# Changes to an antibody Fv against a DUF4166 protein

The target was a DUF4166 domain-containing protein from Actinomycetota.

Target sequence: MQRSAPRETDAAPQLDGHWAVERRGGLLPPLIGVRKRIAGDRGVTVVGPLPGVPFRVHGLELRYEAPLSGFVDRLVPEVGGFSGRAFFHGFEYGTFALTKLERGERGVRS

Starting Fv, with heavy (HC) and light (LC) chains each numbered sequentially: VH: QITLKESGPTLVKPTQTLTLTCTFSGFSLTGLQVGVSWIRQPPGKALEWLASIFIYDVKRYNPSLKSRLTVTKDTSKNQVVLTMTNMDPVDTATYYCARNDDDIFDYWGQGTLVTVSS VL: DIQMTQSPSSLSTSVGDRVTITCRASQDILDDLAWYQQKPGKAPKLLIYDADSLESGVASRFSGSGSGTDFTFTISSLQPEDVATYFCQQHFMEPLTFGQGTKLEIK

Modelled complex:
Amino acid sequence: MQRSAPRETDAAPQLDGHWAVERRGGLLPPLIGVRKRIAGDRGVTVVGPLPGVPFRVHGLELRYEAPLSGFVDRLVPEVGGFSGRAFFHGFEYGTFALTKLERGERGVRS
Amino acid sequence: QITLKESGPTLVKPTQTLTLTCTFSGFSLTGLQVGVSWIRQPPGKALEWLASIFIYDVKRYNPSLKSRLTVTKDTSKNQVVLTMTNMDPVDTATYYCARNDDDIFDYWGQGTLVTVSS
Amino acid sequence: DIQMTQSPSSLSTSVGDRVTITCRASQDILDDLAWYQQKPGKAPKLLIYDADSLESGVASRFSGSGSGTDFTFTISSLQPEDVATYFCQQHFMEPLTFGQGTKLEIK
Repeated sequence: MQRSAPRETDAAPQLDGHWAVERRGGLLPPLIGVRKRIAGDRGVTVVGPLPGVPFRVHGLELRYEAPLSGFVDRLVPEVGGFSGRAFFHGFEYGTFALTKLERGERGVRS
Repeated sequence: QITLKESGPTLVKPTQTLTLTCTFSGFSLTGLQVGVSWIRQPPGKALEWLASIFIYDVKRYNPSLKSRLTVTKDTSKNQVVLTMTNMDPVDTATYYCARNDDDIFDYWGQGTLVTVSS
Repeated sequence: DIQMTQSPSSLSTSVGDRVTITCRASQDILDDLAWYQQKPGKAPKLLIYDADSLESGVASRFSGSGSGTDFTFTISSLQPEDVATYFCQQHFMEPLTFGQGTKLEIK
């Protein structure tokens, strides 16, 4: 194959990758340094060296596992990535954006 | 310029507690993604990640060994200390400390062989 | 846990030959894979990170490729100083895990 298979070969948006998270509104903290790593039906939300919080991917929902059970992110495609709505037990408490990190943007090696 | 060095006992009896010290220079724990990790390698076998410690005393442990491990740091001495309880002959390995940069290990100490035997 | 499986377990070839080593992850890890070289009695040395990014100061004959679950490490022209064991390591998710290694020797 002359290049990698496109991640957009089906009707569903592609979630695989490394994503920067930016707070847009609600009760969310500033989210500085928050990232999501998503591969297939699994992913993890991380902040620097803090414990990652794993989630399962179901369509455009990110369903968190313990210790954050009950948290769900619902994603909507938009230009440049996704918008996200953060829920706890079905109650929306915040909104955010996902922007895909390209290889050279993931971190500083020094 | 960046260096790490492991120190501690090379012989430990079963059930004893192992304490290893990593002394490093040429960097400090000031970045959110930079830490010090402990990795071991039994003779002729794969490397196994044990623990990491980062700025603000954030600690991460291999879940399979978490009940036996404690990692601490002394930033004034540029030291990280690993404690591993209830040692067993299967824990015989070379123990390394390494700089952790976003979970990639870019600088390693020379390692110290720890033998666990009665 | 993400299991990393390397092949071959050992390899013997001649100076100047192209060497290829593979690493397979038990689940998709994007490109979050590193390669290390370990010479006898020494600590590992980082060669490649993010599947194909060459660490500073590492010779250009070393390269990596792949994404997802299948990764390849290549030495374009084997040199005598490349006799070592090579390990892959995933840095996608904890616990951080390593392949069991490939021992490279010269005929």

All structures and binding changes were predicted computationally, and none was measured in the lab.

## 1. HC V58T and LC F92D

This candidate combined HC V58T with LC F92D, and its predicted affinity fell far below that of its parent, the starting Fv. HC Val58 in CDR-H2 had packed against target Pro49 and Leu50. LC Phe92 in CDR-L3 had rested on target Arg37 and Ala39, with a backbone hydrogen bond to Arg37. No reliable pose emerged. Lost nonpolar packing was a plausible cause, but neither change was isolated.

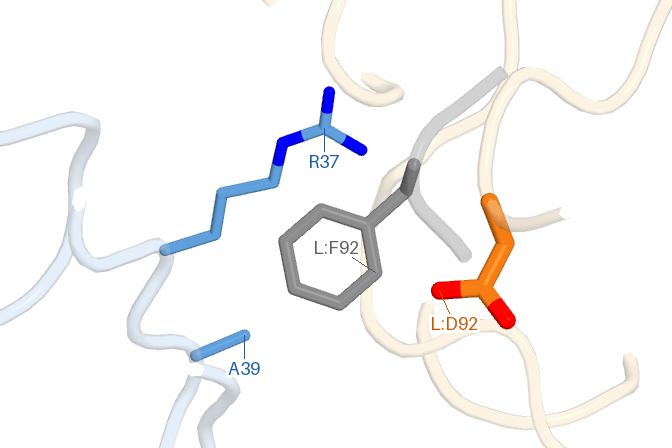
LC F92D beside target Arg37 and Ala39, with the old side chain gray, the new one orange and target residues blue. Throughout, dashed lines are the polar contacts of just the one model drawn; the text goes by what most predictions agree on, which may be fewer bonds.

## 2. LC D32E and LC D52Y

With LC D32E and D52Y, modelled association deteriorated sharply. LC Asp32 had hydrogen-bonded to target His18 and formed a salt bridge with target Arg106, while LC Asp52 had paired with target Arg103. The complex could not be placed confidently. Lengthening one acid or removing the other may have disrupted pairing with these helical arginines.

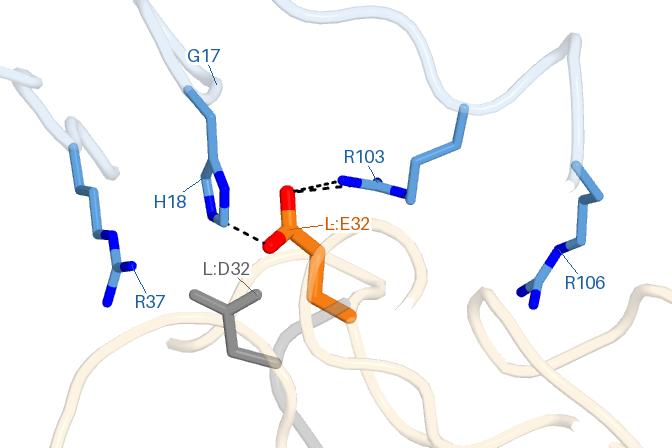
LC D32E with target His18, Arg103 and Arg106.

## 3. LC L30I

LC L30I was unfavorable for predicted binding. In CDR-L1, Leu30 had lain across target Asp16, Gly17, His18, Ile38 and Ala39. Isoleucine lost Asp16 and His18, suggesting that branching nearer the backbone fitted this surface less well. Elsewhere, HC Asp101 gained a salt bridge to target Arg109, and HC Arg99 lost its hydrogen bond to the target Ser110 backbone.

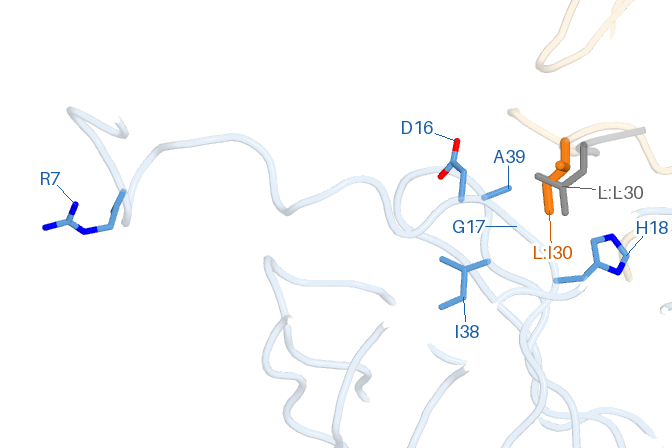
LC L30I with target Asp16, Gly17, His18, Ile38 and Ala39.

## 4. HC F54Y

With HC F54Y included, the candidate was expected to underperform the parent. Either ring in CDR-H2 packed against target Pro49, so local contacts did not explain the cost of the hydroxyl. Again, HC Asp101 gained a bridge to target Arg109 while HC Arg99 released target Ser110.

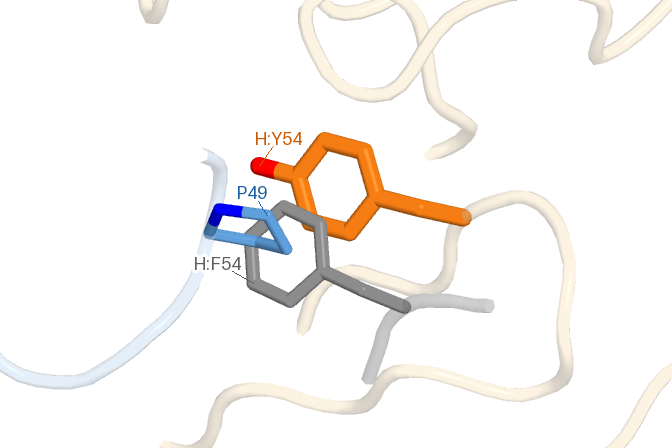
HC F54Y beside target Pro49.

## 5. HC D106Q and LC F92E

Pairing HC D106Q with LC F92E greatly lowered predicted affinity. The first change neutralized a CDR-H3 partner of target Arg109, and the second removed the ring lying on target Arg37 and Ala39. Either loss could have mattered, and there was no dependable pose to inspect.

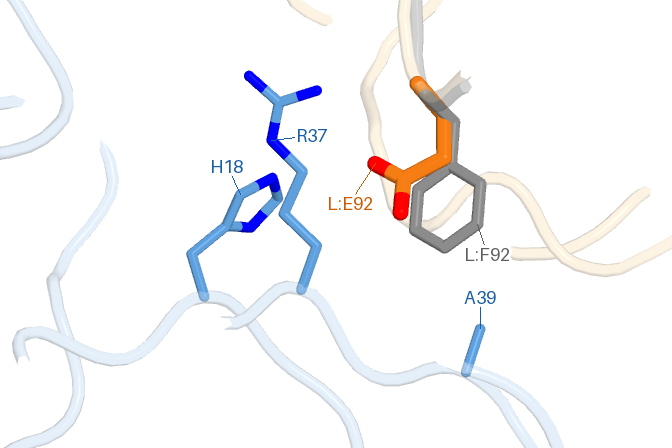
LC F92E laid onto the parent's pose, with target His18, Arg37 and Ala39.

## 6. LC H91W and LC F92Y

With LC H91W and F92Y, computed association became far weaker. LC His91 had only grazed target Arg37, whereas LC Phe92 had packed against it. Enlarging both CDR-L3 residues may have crowded the target strand, although the resulting structure was too uncertain to confirm this.

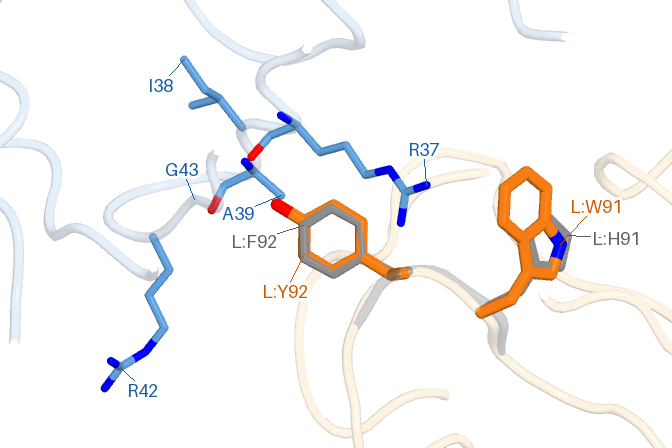
LC H91W and F92Y laid onto the parent's pose, near target Arg37, Ala39 and Arg42.

## 7. LC D52E

LC D52E had essentially no effect on predicted binding and was not kept. Glutamate preserved the salt bridge from CDR-L2 to target Arg103, whose flexible side chain probably accommodated the extra length.

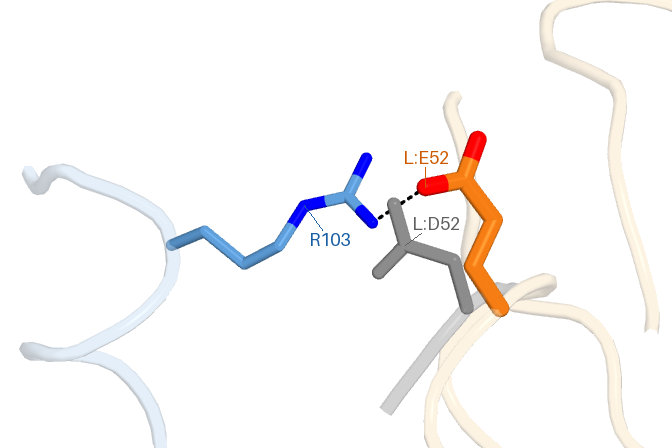
LC D52E beside target Arg103.

## 8. HC V58I

Carrying HC V58I, the candidate was predicted to outbind the parent, and it became the new parent. Isoleucine retained the packing against target Pro49 and Leu50, and its extra carbon may have covered this nonpolar loop more fully. HC Asp101 also gained a bridge to target Arg109, but that had appeared in weaker candidates too.

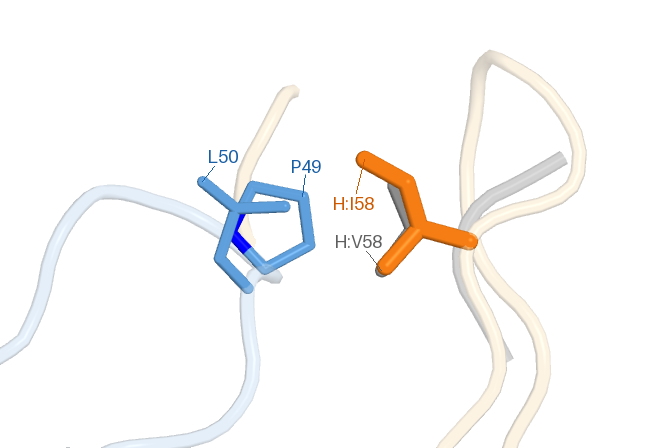
HC V58I with target Pro49 and Leu50.

## 9. LC L30Y

LC L30Y lowered predicted affinity steeply and left no trustworthy pose. Leucine had fitted against the target strands around Gly17 and Ile38, where a large, rigid ring may have lacked room. Together with the isoleucine result, this suggested a preference for leucine's particular shape.

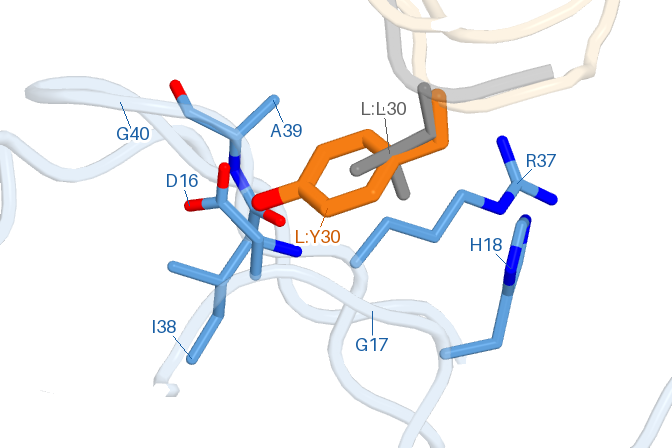
LC L30Y laid onto the parent's pose, near target Gly17, His18, Ile38 and Ala39.

## 10. LC F92E

With LC F92E alone, modelled association deteriorated severely, and the binding geometry was unresolved. An acid near target Arg37 might have offered a salt bridge, but it apparently could not replace the ring's packing against target Arg37 and Ala39. This change could therefore have sufficed for the loss in candidate 5.

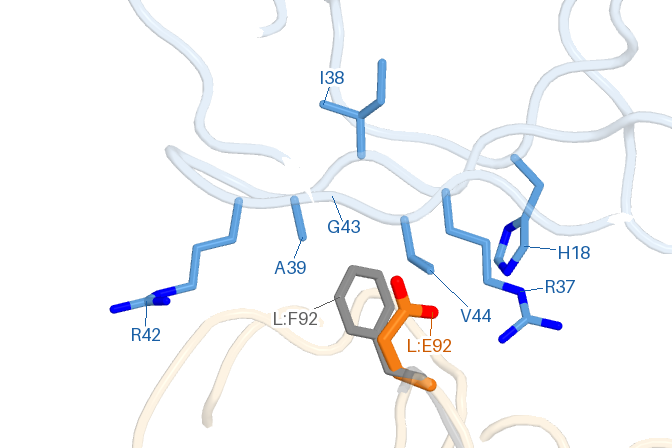
LC F92E laid onto the parent's pose, near target Arg37, Ala39 and Val44.

## 11. HC L32K

HC L32K was favorable for predicted binding and was carried forward. In CDR-H1, leucine had packed against target Pro49, whereas lysine only brushed target Gly48 and Pro49. HC Asp102 also lost its salt bridge to target Arg37. These reduced contacts did not explain the improvement.

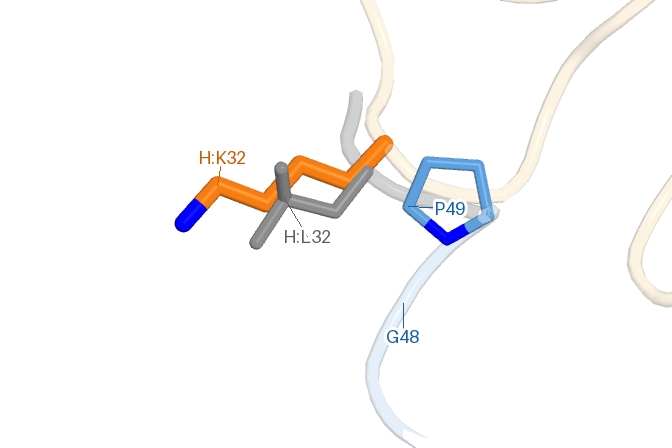
HC L32K with target Gly48 and Pro49.

## 12. LC E55Q

With LC E55Q included, predicted binding tracked the parent closely, and the parent was retained. Neutralizing this CDR-L2 residue removed its salt bridge to target Arg109. That arginine also lost its bridges to HC Asp101 and Asp106, but paired with HC Asp102 and LC Asp50 and packed against HC Ile104. The neighboring acids apparently compensated.

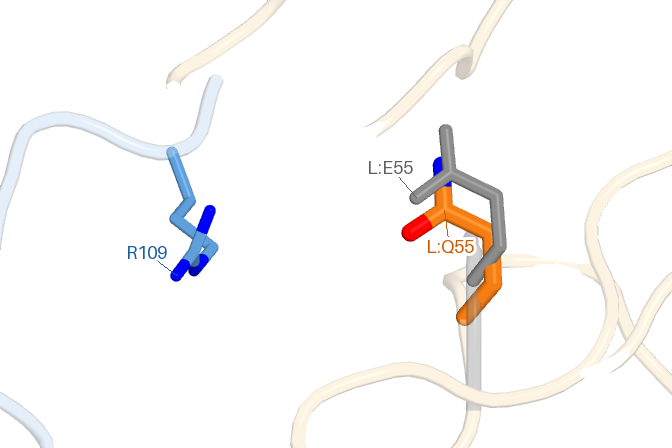
LC E55Q beside target Arg109.

## 13. LC Y49H

LC Y49H neither raised nor lowered predicted affinity appreciably and was not adopted. Histidine at this framework position lay against target Arg109 as tyrosine had, suggesting that the smaller ring was sufficient.

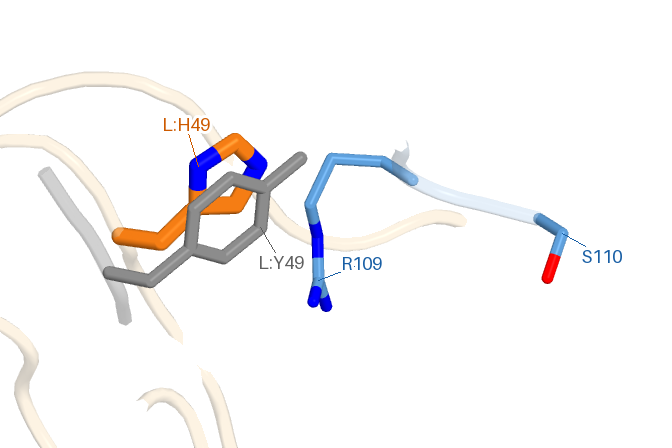
LC Y49H with target Arg109 and Ser110.

## 14. LC I29L

With LC I29L, modelled association seemed to hold, and the parent stayed. In CDR-L1, isoleucine had scarcely reached target Ala39, and leucine made no consistent contact. There was probably little to lose here.

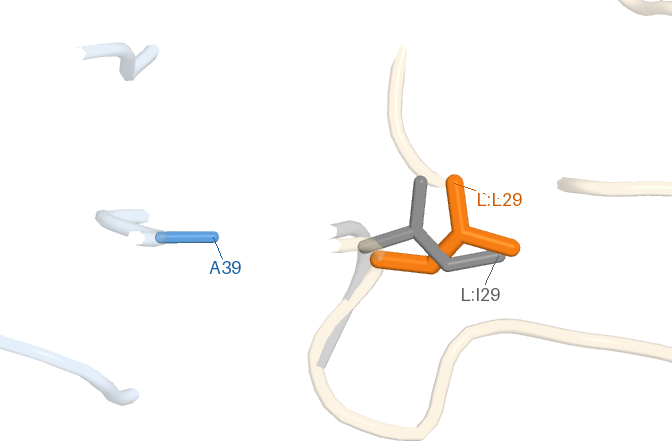
LC I29L beside target Ala39.

## 15. HC Q33N and HC I104L

HC Q33N with HC I104L was favorable for predicted binding, and both were kept. HC Gln33 had packed against target Gly48 and Val108, while the shorter asparagine only skimmed target Gly48 and Pro49. In CDR-H3, Leu104 packed against target Arg109, which Ile104 had hardly touched in the parent. HC Asp101 also gained a hydrogen bond to target Ser110. A closer fit around the target's tail may have helped, but neither change was tested alone.

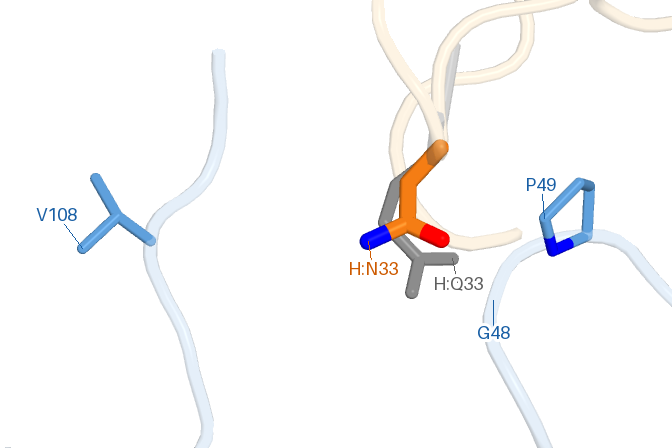
HC Q33N with target Gly48, Pro49 and Val108.

## 16. LC M93A

Carrying LC M93A, the candidate was expected to fall far short of the parent. Met93 in CDR-L3 had reached target Val44 on a strand. Alanine was probably too short to preserve that hydrophobic contact, although no credible pose was available to check.

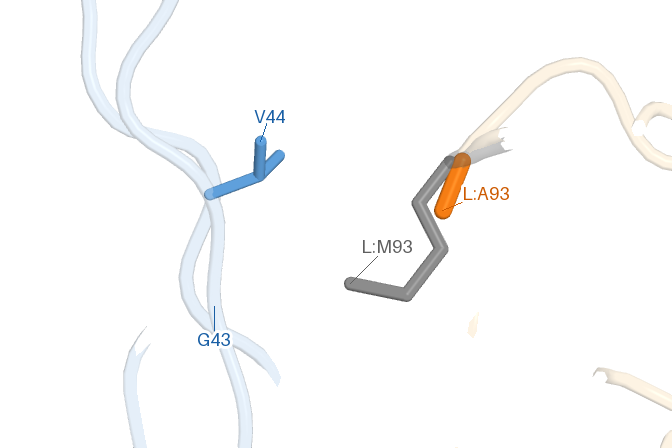
LC M93A laid onto the parent's pose, with target Gly43 and Val44.

## The final design and what the target favored

The best design was candidate 15, carrying HC L32K, Q33N, V58I and I104L with an unchanged LC. It was predicted to bind far better than the starting Fv, with a confidently modelled interface.

Final sequence: VH: QITLKESGPTLVKPTQTLTLTCTFSGFSLTGKNVGVSWIRQPPGKALEWLASIFIYDIKRYNPSLKSRLTVTKDTSKNQVVLTMTNMDPVDTATYYCARNDDDLFDYWGQGTLVTVSS VL: DIQMTQSPSSLSTSVGDRVTITCRASQDILDDLAWYQQKPGKAPKLLIYDADSLESGVASRFSGSGSGTDFTFTISSLQPEDVATYFCQQHFMEPLTFGQGTKLEIK

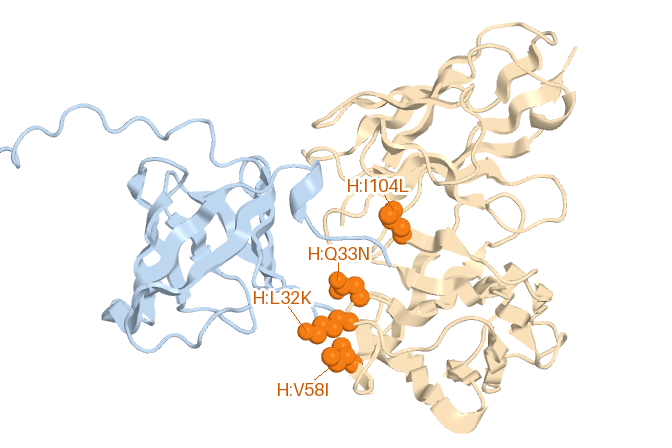
The whole final complex, with the target pale blue, the binder pale orange and side chains that differ from the start as orange spheres.

On the target's strands, the predictions favored closely fitting hydrophobic side chains: LC Leu30 over target Gly17, His18 and Ile38, LC Phe92 over target Arg37 and Ala39, and LC Met93 against target Val44. Along the target loop from Pro49 to Pro51, they preferred phenylalanine to tyrosine at HC 54 and isoleucine to valine at HC 58. Nearby, they favored lysine over leucine at HC 32, for no evident structural reason.

Around the target's C-terminal arginines, the favored design supplied acids. LC Asp31, Asp32 and Asp52 met target Arg103 and Arg106, while HC Asp101, HC Asp106 and LC Glu55 surrounded target Arg109. That arginine also packed against LC Tyr49 and HC Leu104, the latter favored jointly with HC Asn33. This region tolerated a longer acid at LC 52, an amide at LC 55 or a smaller ring at LC 49.

The predictions argued most clearly against isoleucine or tyrosine at LC 30, an acid at LC 92 and truncation at LC 93. They also disfavored enlarging LC 91 and 92 together, and combining LC D32E with D52Y.